# Nanobody mutations at the surface of an HNH nuclease domain-containing protein

The target is an HNH nuclease domain-containing protein from Azospirillum, possibly a single domain of it. Its site combines a helical surface with neighbouring loops, and the binder is a 122-residue nanobody. All structures and binding effects described here are predicted by computation, and none is measured experimentally.

Target sequence: MSRSKLARRRQRLAKFQDDCCFLCGKPLGIEDGGADAPSTHHFIPLSKGGPCNALTNQVVAHRHCNQMIGDRMPTRKEWRRYLKIMWARGFVDTESDAV

Starting nanobody: QVQLQESGGGSVQAGGSLKLSCAASGRTLSRFVVGWFRQAPGQDREFVATITPTGSTSYADSVKGRFTISRDNAKNTGYLQMNSLKPEDTAVYYCAAINLNLTSSSGSPIYWGQGTQVTVSS

Modelled complex:
């Protein structure tokens, strides 16, 4: 996938997060460079067996938040947020969204 | 579709142990992350533990060192060994099969079991 296609995909995914960082909850930067720029965050880290290219393992975070987290597994609050985002993207398990 | 059936719950004294099982049917668990979540009365469902298809594990801080998640792909079953149980561990425990390999919005990323009650008395 080209660089411009990846950026547009991130922009589309970010809208399901109200244009806010998955990790810290604050607004994503508009520009494509710097610490506040949108970055793809793998919800289950690649080093922990998370798939690289699947939409259900991708959320959007600040570049710096994504770098700072390293390969930490998701927290309880991040699981709750993840489930809400997957529901908003049209994944159809409404009972999981109630968690 | 995946159906999950938990077993092994019950009542136990503080300091005791229980082993929960989560038997899956419909599809194999081999490509799923297997998870355990719990919900106490009046609280949101909280993450307890996960194990990835490759065997990587993660635990909530409140259970580290006391709980062990495992899986047996040949039996299509996940497990949660719970040791040194505390009254604070009292909750309904839910197994989850988590599909992180979906590439479209038309499938379910998570299948839940019905839950099994764990009660720890002092």
């Amino acid at each position: 996938m080209s660089r411009s296609k990846l950026a547009r995909r991130r922009q589309r995914l970010a809208k399901f997060q109200d244009d806010c960082c998955f990790l810290c909850g604050k607004p994503l930067g508009i520009e494509d460079g710097g610490a506040d720029a949108p970055s793809t965050h793998h919800f289950i880290p690649l080093s922990k067996g998370g798939p690289c290219n699947a939409l259900t393992n991708q959320v959007v975070a600040h570049r710096h938040c994504n770098q700072m987290i390293g390969d930490r597994m998701p927290t309880r609050k991040e699981w709750r947020r993840y489930l809400k985002i997957m529901w908003a993207r049209g994944f159809v398990d409404t009972e999981s969204d109630a968690v | 579709q995946v159906q999950l059936q938990e077993s092994g719950g019950g009542s136990v004294q503080a300091g005791g142990s229980l082993k929960l099982s989560c038997a899956a049917s419909g599809r194999t668990l081999s490509r799923f992350v297997v998870g355990w979540f719990r919900q106490a009365p009046g609280q949101d469902r909280e993450f307890v533990a996960t194990i990835t298809p490759t065997g990587s594990t993660s635990y909530a801080d409140s259970v580290k060192g006391r709980f062990t998640i495992s899986r047996d792909n040949a039996k299509n079953t996940g497990y949660l060994q719970m040791n040194s149980l505390k009254p604070e561990d009292t909750a309904v425990y839910y197994c989850a099969a988590i599909n992180l390999n979906l590439t479209s919005s038309s499938g379910s990323p998570i299948y839940w079991g019905q839950g099994t009650q764990v009660t720890v008395s002092s």

Numbering is sequential along each chain rather than by an antibody scheme, and residues belong to the nanobody unless marked as the target's. In the starting model, framework Phe37 and Phe47, CDR2 Thr50 and CDR3 Ile98 surround target Trp79, while Glu46 forms a salt bridge with target Arg76. CDR2 also meets target Lys48, and CDR3 residues 99 to 102 run alongside target Thr56. Each candidate is built on and compared with the current lead, initially the starting nanobody.

## 1. Positions 103, 105, 106 and 108

Thr103→Asp, Ser105→Pro, Ser106→Pro and Ser108→Arg, all in CDR3, are together predicted to boost binding greatly. None of the serines has a steady contact, whereas Pro105 rests against target Arg89, Gly90 and Phe91, and Arg108 against target Val92. The unchanged Gly107 gains a main-chain hydrogen bond with that valine. Asp103 and Pro106 only graze the target. The prolines may stiffen the loop in a complementary shape, although no mutation can be credited individually. This candidate becomes the current lead.

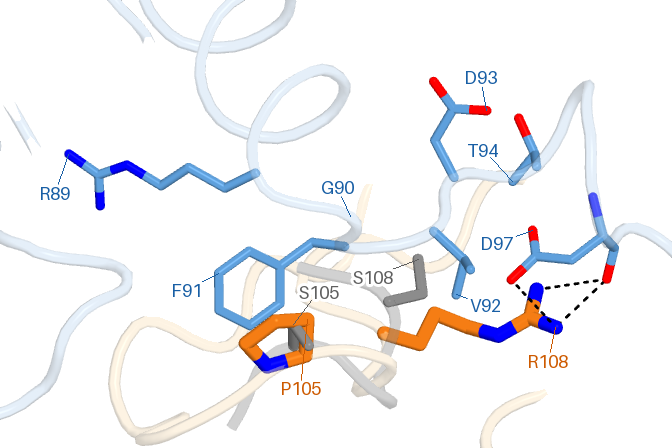
Ser105→Pro and Ser108→Arg near target Arg89, Gly90, Phe91 and Val92, with old side chains in gray, new ones in orange and target residues in blue. In every panel, a dashed line is a polar contact in that particular model; only those that persist from model to model count as bonds in the text.

## 2. Positions 54, 99, 103 and 108

Combining Thr54→Gly, Asn99→Asp, Asp103→Thr and Arg108→Ser is predicted to destabilize the complex severely. In CDR2, glycine lacks the hydroxyl through which Thr54 bonds to the backbone of target Lys48. Asp99 keeps its backbone hydrogen bond to target Thr56, but Leu100 and Leu102 each lose one there. Ser108 trades packing against target Val92 for a bond to its backbone. The losses across both loops probably outweigh gains such as a salt bridge from Asp44 to target Arg80.

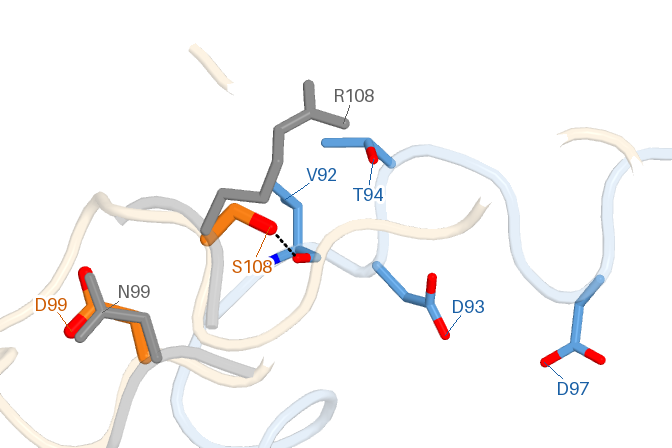
Arg108→Ser and Asn99→Asp, with target Val92, Asp93, Thr94 and Asp97.

## 3. Position 99

On its own, Asn99→Leu is predicted to diminish binding sharply. The backbone hydrogen bond from this CDR3 position to target Thr56 gives way to marginal contact. Since leucine has the same backbone groups, the effect is presumably indirect: the polar asparagine side chain may help position the loop.

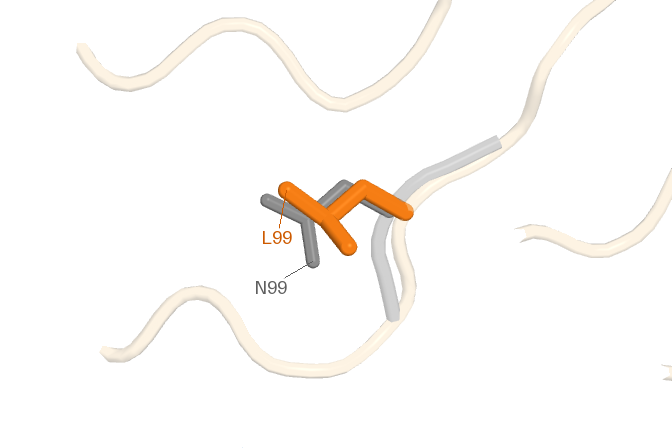
Asn99→Leu, with no target residue close enough to be drawn.

## 4. Positions 101, 103, 108 and 111

With Asn101→Val, Asp103→Asn, Arg108→Ile and Tyr111→Arg, this candidate is predicted to destabilize the complex greatly. In the current lead, Asn101 lies against target Pro51 and Arg108 against target Val92, while the other mutated CDR3 positions make little or no contact. The candidate cannot be placed reliably on the target, so the cause remains unresolved.

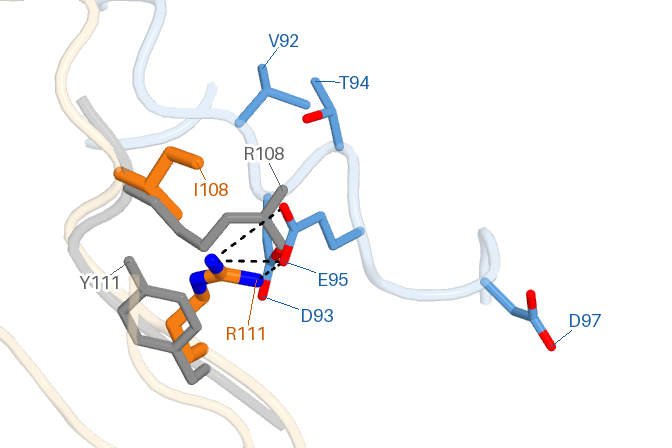
Arg108→Ile and Tyr111→Arg, with target Val92 to Glu95 and Asp97.

## 5. Position 99

The single mutation Asn99→Trp is predicted to diminish binding severely. Asn99 bonds through its backbone to target Thr56, but the tryptophan version yields no dependable bound structure for comparison. Together with the leucine result, this suggests that hydrophobic side chains suit this part of the loop poorly.

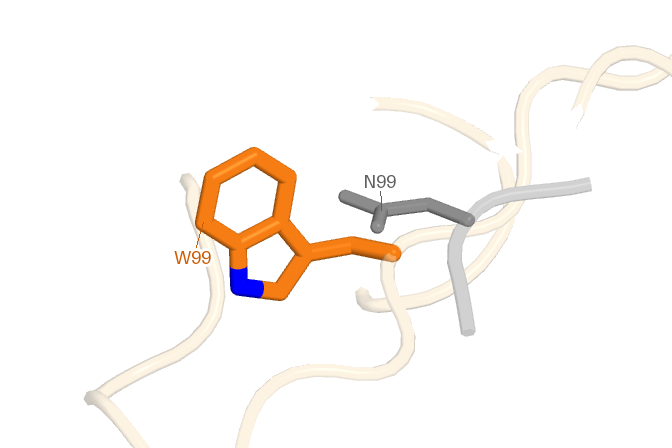
Asn99→Trp, with no target residue within drawing range.

## 6. Position 109

Pro109→Leu in CDR3 is predicted to stabilize the complex. Proline contacts target Phe91, whereas leucine reaches target Thr56, Tyr82 and Met86 and forms a main-chain hydrogen bond with target Val92. Leucine offers both a longer nonpolar side chain and the backbone NH that proline lacks, and either could account for the gain. Nearby, Ile110 leaves target Leu83 and pairs with the backbone of target Thr94, while Trp112 meets target Asp93. The mutation is carried into the current lead.

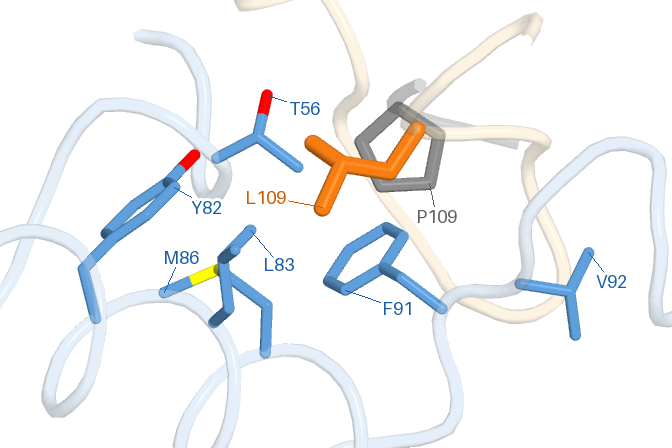
Pro109→Leu among target Thr56, Tyr82, Met86, Phe91 and Val92.

## 7. Positions 100, 103, 105 and 110

Leu100→Thr, Asp103→Lys, Pro105→Ser and Ile110→Leu are predicted to diminish binding greatly. The smaller, polar Thr100 keeps its backbone bond but no longer reaches target Ile44 and Pro51. Ser105 retains only target Phe91, and Leu110 exchanges the bond with target Thr94 for contact with target Val92. Lys103 settles against target Ala54, apparently too little to offset the lost packing.

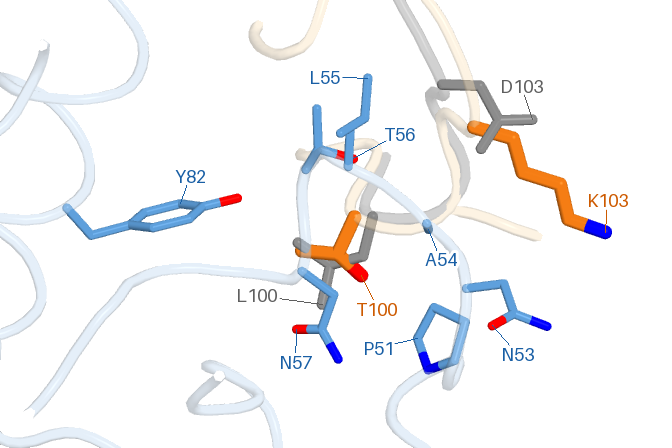
Leu100→Thr and Asp103→Lys, with target Pro51, Ala54, Thr56 and Asn57.

## 8. Positions 100 and 110

The pair Leu100→Val and Ile110→Tyr is predicted to destabilize the complex substantially. Valine is still hydrophobic but falls short of target Ile44, which suggests that reach matters here. Tyr110 contacts target Leu83 and gives up the backbone pairing with target Thr94. Framework contacts with target Trp79 and Asp93 also suffer. Either mutation could be responsible.

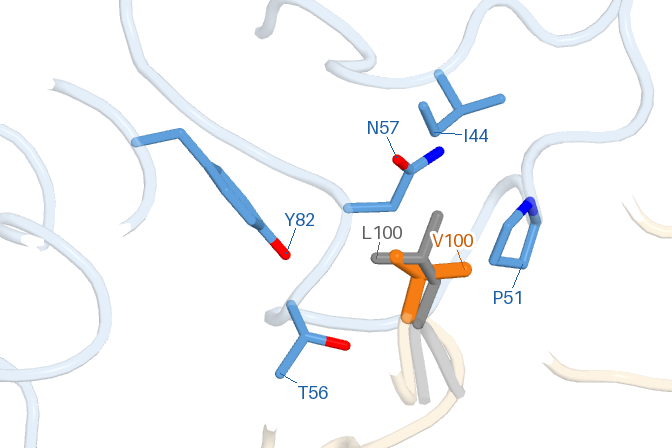
Leu100→Val beside target Ile44, Pro51, Thr56 and Asn57.

## 9. Positions 58, 99, 102 and 107

Introducing Ser58→Asp, Asn99→Asp, Leu102→Ile and Gly107→Ala is predicted to diminish binding sharply. In the current lead, Ser58 in CDR2 bonds to the backbone of target Pro74, and the CDR3 residues use their own backbones to hold target Leu55, Thr56 and Val92. Branching close to the main chain at 102, or a methyl at 107, might disturb that geometry, but the modelled complex is too uncertain to tell.

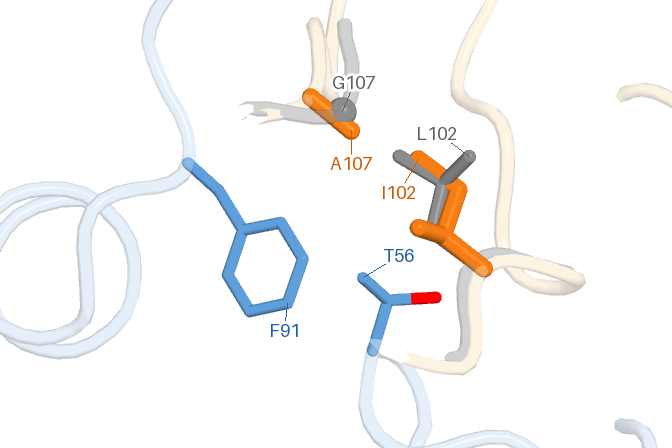
Leu102→Ile and Gly107→Ala, with target Thr56 and Phe91.

## 10. Positions 58, 99, 101 and 109

Ser58→Thr, Asn99→Asp, Asn101→Asp and Leu109→Met are jointly predicted to destabilize the complex. Asp99 loses the backbone bond to target Thr56, although Asp101 gains one. Met109 still covers target Tyr82 and Met86, but its backbone partner shifts from target Val92 to Phe91. Thr58 reaches target Trp79 as Phe37 loses it, and the salt bridge to target Arg76 disappears as another forms between Arg45 and target Asp97. These mixed changes point to no single cause.

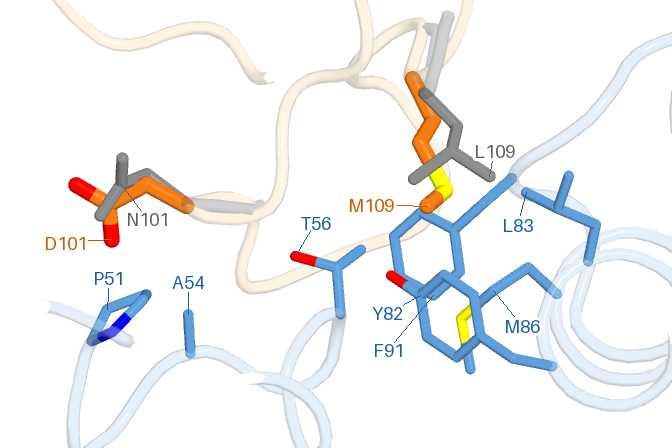
Leu109→Met and Asn101→Asp, with target Pro51, Thr56, Tyr82, Met86 and Phe91.

## 11. Positions 56, 102, 104 and 109

A candidate carrying Ser56→Asp, Leu102→Gly, Ser104→Tyr and Leu109→Gly is predicted to diminish binding severely. The glycines remove leucine packing against target Thr56, Tyr82, Met86 and Phe91. Position 102 also loses its backbone bonds, and the nanobody shifts on the target. Asp56 stays against target Lys48, while Tyr104 finds no lasting partner. Reduced hydrophobic burial and a more flexible CDR3 are the likely causes.

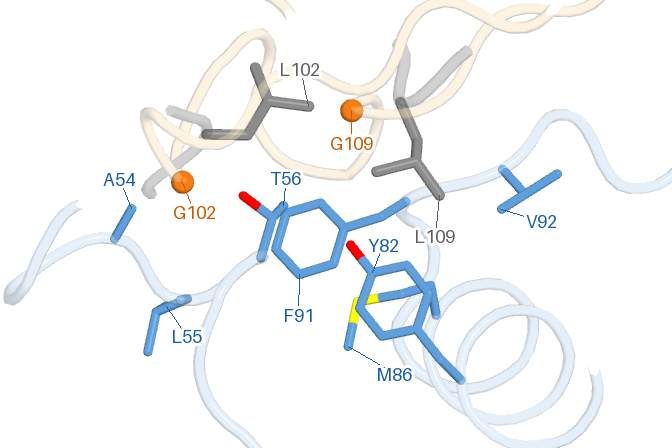
Leu109→Gly and Leu102→Gly, with target Leu55, Thr56, Tyr82, Met86 and Phe91.

## 12. Positions 54, 105, 107 and 108

Together, Thr54→Asp, Pro105→Thr, Gly107→Pro and Arg108→Gly are predicted to destabilize the complex greatly. Asp54 loses the bond to the backbone of target Lys48, and Thr105 only brushes target Phe91. Pro107 touches target Asp93 but no longer pairs with target Val92, plausibly because proline restricts the backbone and has no NH to donate. Gly108 forfeits the arginine's contacts in the current lead: packing against target Thr94 and a salt bridge with target Asp97.

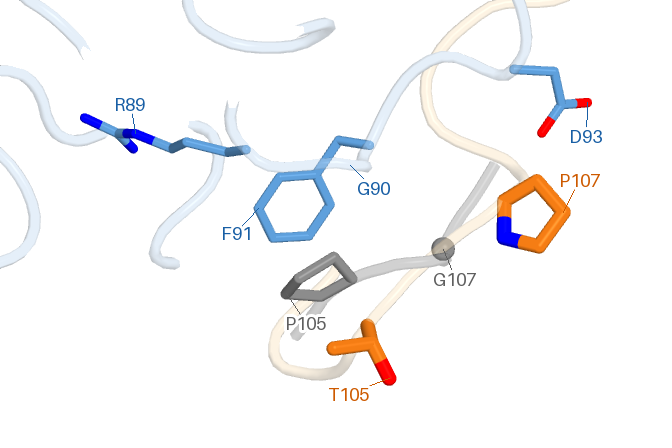
Pro105→Thr and Gly107→Pro near target Arg89, Gly90, Phe91 and Asp93.

## 13. Positions 101 and 104

Asn101→Pro with Ser104→Trp is predicted to diminish binding substantially. Pro101 makes only glancing contact with target Pro51, where asparagine sits closely, and Trp104 loses even the serine's light contacts. The backbone bonds from Asn99 to target Thr56 and from Leu102 to target Leu55 disappear as well, suggesting a distortion that spreads along CDR3.

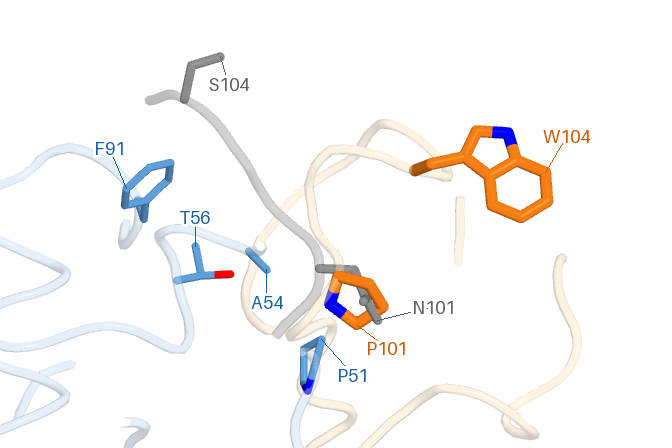
Asn101→Pro and Ser104→Trp, with target Pro51, Ala54, Thr56 and Phe91.

## 14. Positions 100 and 110

The aromatic substitutions Leu100→Tyr and Ile110→Phe are predicted to destabilize the complex severely. In the current lead, Leu100 fits against target Ile44, Pro51 and Asn57, and Ile110 pairs with the backbone of target Thr94. The rings may be harder to accommodate, but no trustworthy bound arrangement emerges to show which matters.

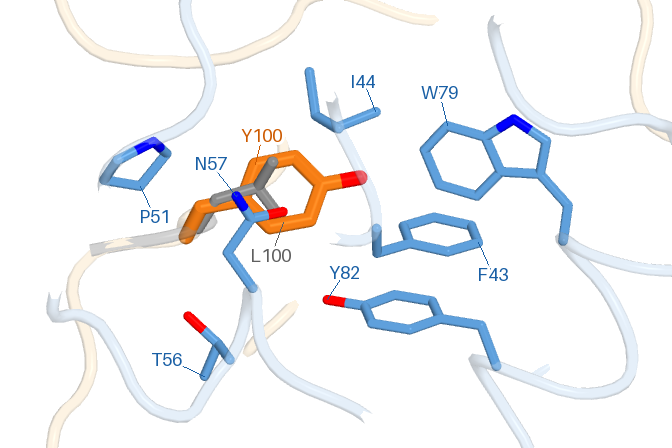
Leu100→Tyr among target Phe43, Ile44, Pro51, Asn57 and Trp79.

## 15. Positions 28 and 110

Pairing Thr28→Pro with Ile110→Val is predicted to boost binding. The smaller Val110 preserves the main-chain bond with target Thr94 and adds both packing and a backbone hydrogen bond to target Asp93. Glu46 also gains packing against target Arg76. Position 28, in CDR1, has no steady contact before or after, so valine is the more evident contributor, though an indirect effect of the proline cannot be excluded. Both mutations enter the current lead.

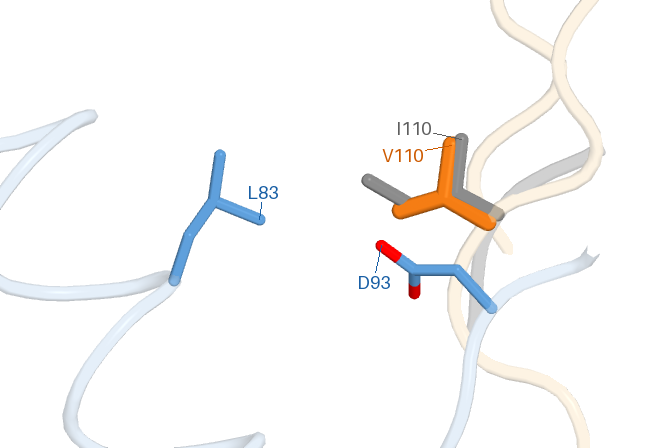
Ile110→Val, with target Leu83 and Asp93.

## 16. Positions 99, 101, 102 and 105

Asn99→Gln, Asn101→Tyr, Leu102→Asn and Pro105→Lys are predicted to diminish binding greatly. Positions 99, 101 and 102 all lose their hydrogen bonds to target Thr56, although Tyr101 finds the backbone of target Gly49. Lys105 abandons the proline's patch around target Phe91, and Val110 releases target Asp93 and Thr94. CDR3 thus appears to loosen along much of its length.

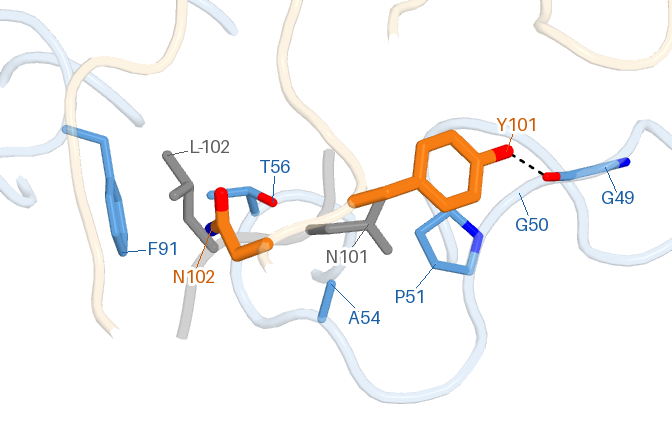
Asn101→Tyr and Leu102→Asn, with target Gly49, Pro51, Thr56 and Phe91.

## 17. Positions 50, 99, 104 and 107

The combination of Thr50→Lys, Asn99→Ile, Ser104→Pro and Gly107→Arg is predicted to destabilize the complex sharply. Thr50 lies against target Trp79, where a long charged side chain may fit poorly, while Asn99 and Gly107 supply backbone bonds to target Thr56 and Val92. The hydrophobic residue at 99 recalls candidates 3 and 5, but without a reliable model of the new contacts these explanations are tentative.

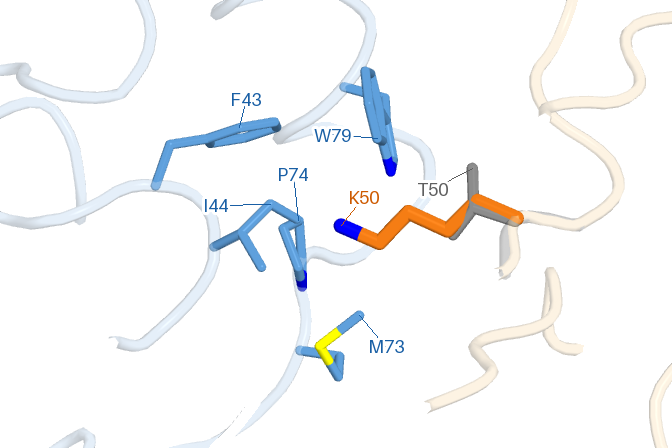
Thr50→Lys, with the candidate overlaid on the current lead's pose, near target Phe43, Ile44, Met73, Pro74 and Trp79.

## 18. Positions 50, 56, 100 and 101

Thr50→Ser, Ser56→Pro, Leu100→Tyr and Asn101→Val are predicted to diminish binding. The mutated positions keep most of their contacts: Tyr100 still meets target Ile44 and Pro51, though not Asn57, so a ring can be accommodated here. Elsewhere, Phe37 loses target Trp79 and Thr52 loses its bond to target Lys48, while Val33 and Ala60 gain contacts. The penalty may arise from this rearrangement outside CDR3.

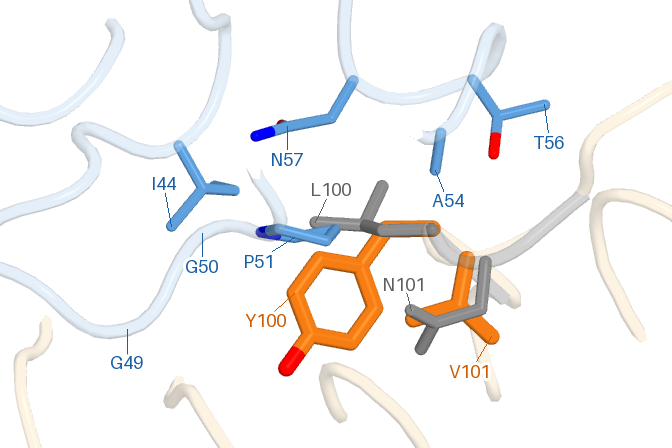
Leu100→Tyr and Asn101→Val, with target Ile44, Pro51, Thr56 and Asn57.

## The resulting design

Candidate 15 is the best overall and is predicted to boost binding greatly over the starting nanobody. It carries Thr28→Pro, Thr103→Asp, Ser105→Pro, Ser106→Pro, Ser108→Arg, Pro109→Leu and Ile110→Val.

Final nanobody: QVQLQESGGGSVQAGGSLKLSCAASGRPLSRFVVGWFRQAPGQDREFVATITPTGSTSYADSVKGRFTISRDNAKNTGYLQMNSLKPEDTAVYYCAAINLNLDSPPGRLVYWGQGTQVTVSS

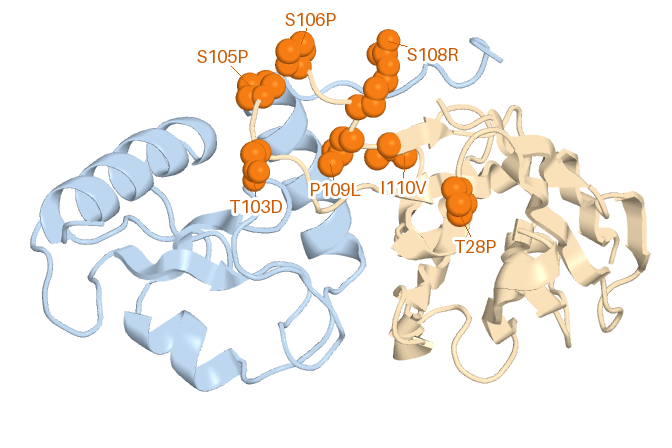
The whole final complex, with the target in pale blue, the nanobody in pale orange and side chains that differ from the start as orange spheres.

## What the target asks of a binder

The predictions favor a CDR3 whose backbone bonds to two target loops: residues 99 to 102 at target Leu55 and Thr56, and residues 107, 109 and 110 at target Val92 to Thr94. Leucines at 100, 102 and 109 supply nonpolar packing, supported by asparagine at 99, proline at 105, glycine at 107 and a compact valine at 110. Outside CDR3, the favored models keep aromatic Phe37 and Phe47 against target Trp79, acidic Glu46 beside target Arg76, and the hydroxyls of Thr52 and Thr54 on the backbone of target Lys48.

The predictions disfavor hydrophobic replacements for Asn99, shortened leucines, aromatic rings at 100 or 110, and proline at 101, 107 or 109, within the hydrogen-bonded stretches. Only the preferences at 99 and 109 rest on single mutations, and the others are inferred from combinations and modelled contacts.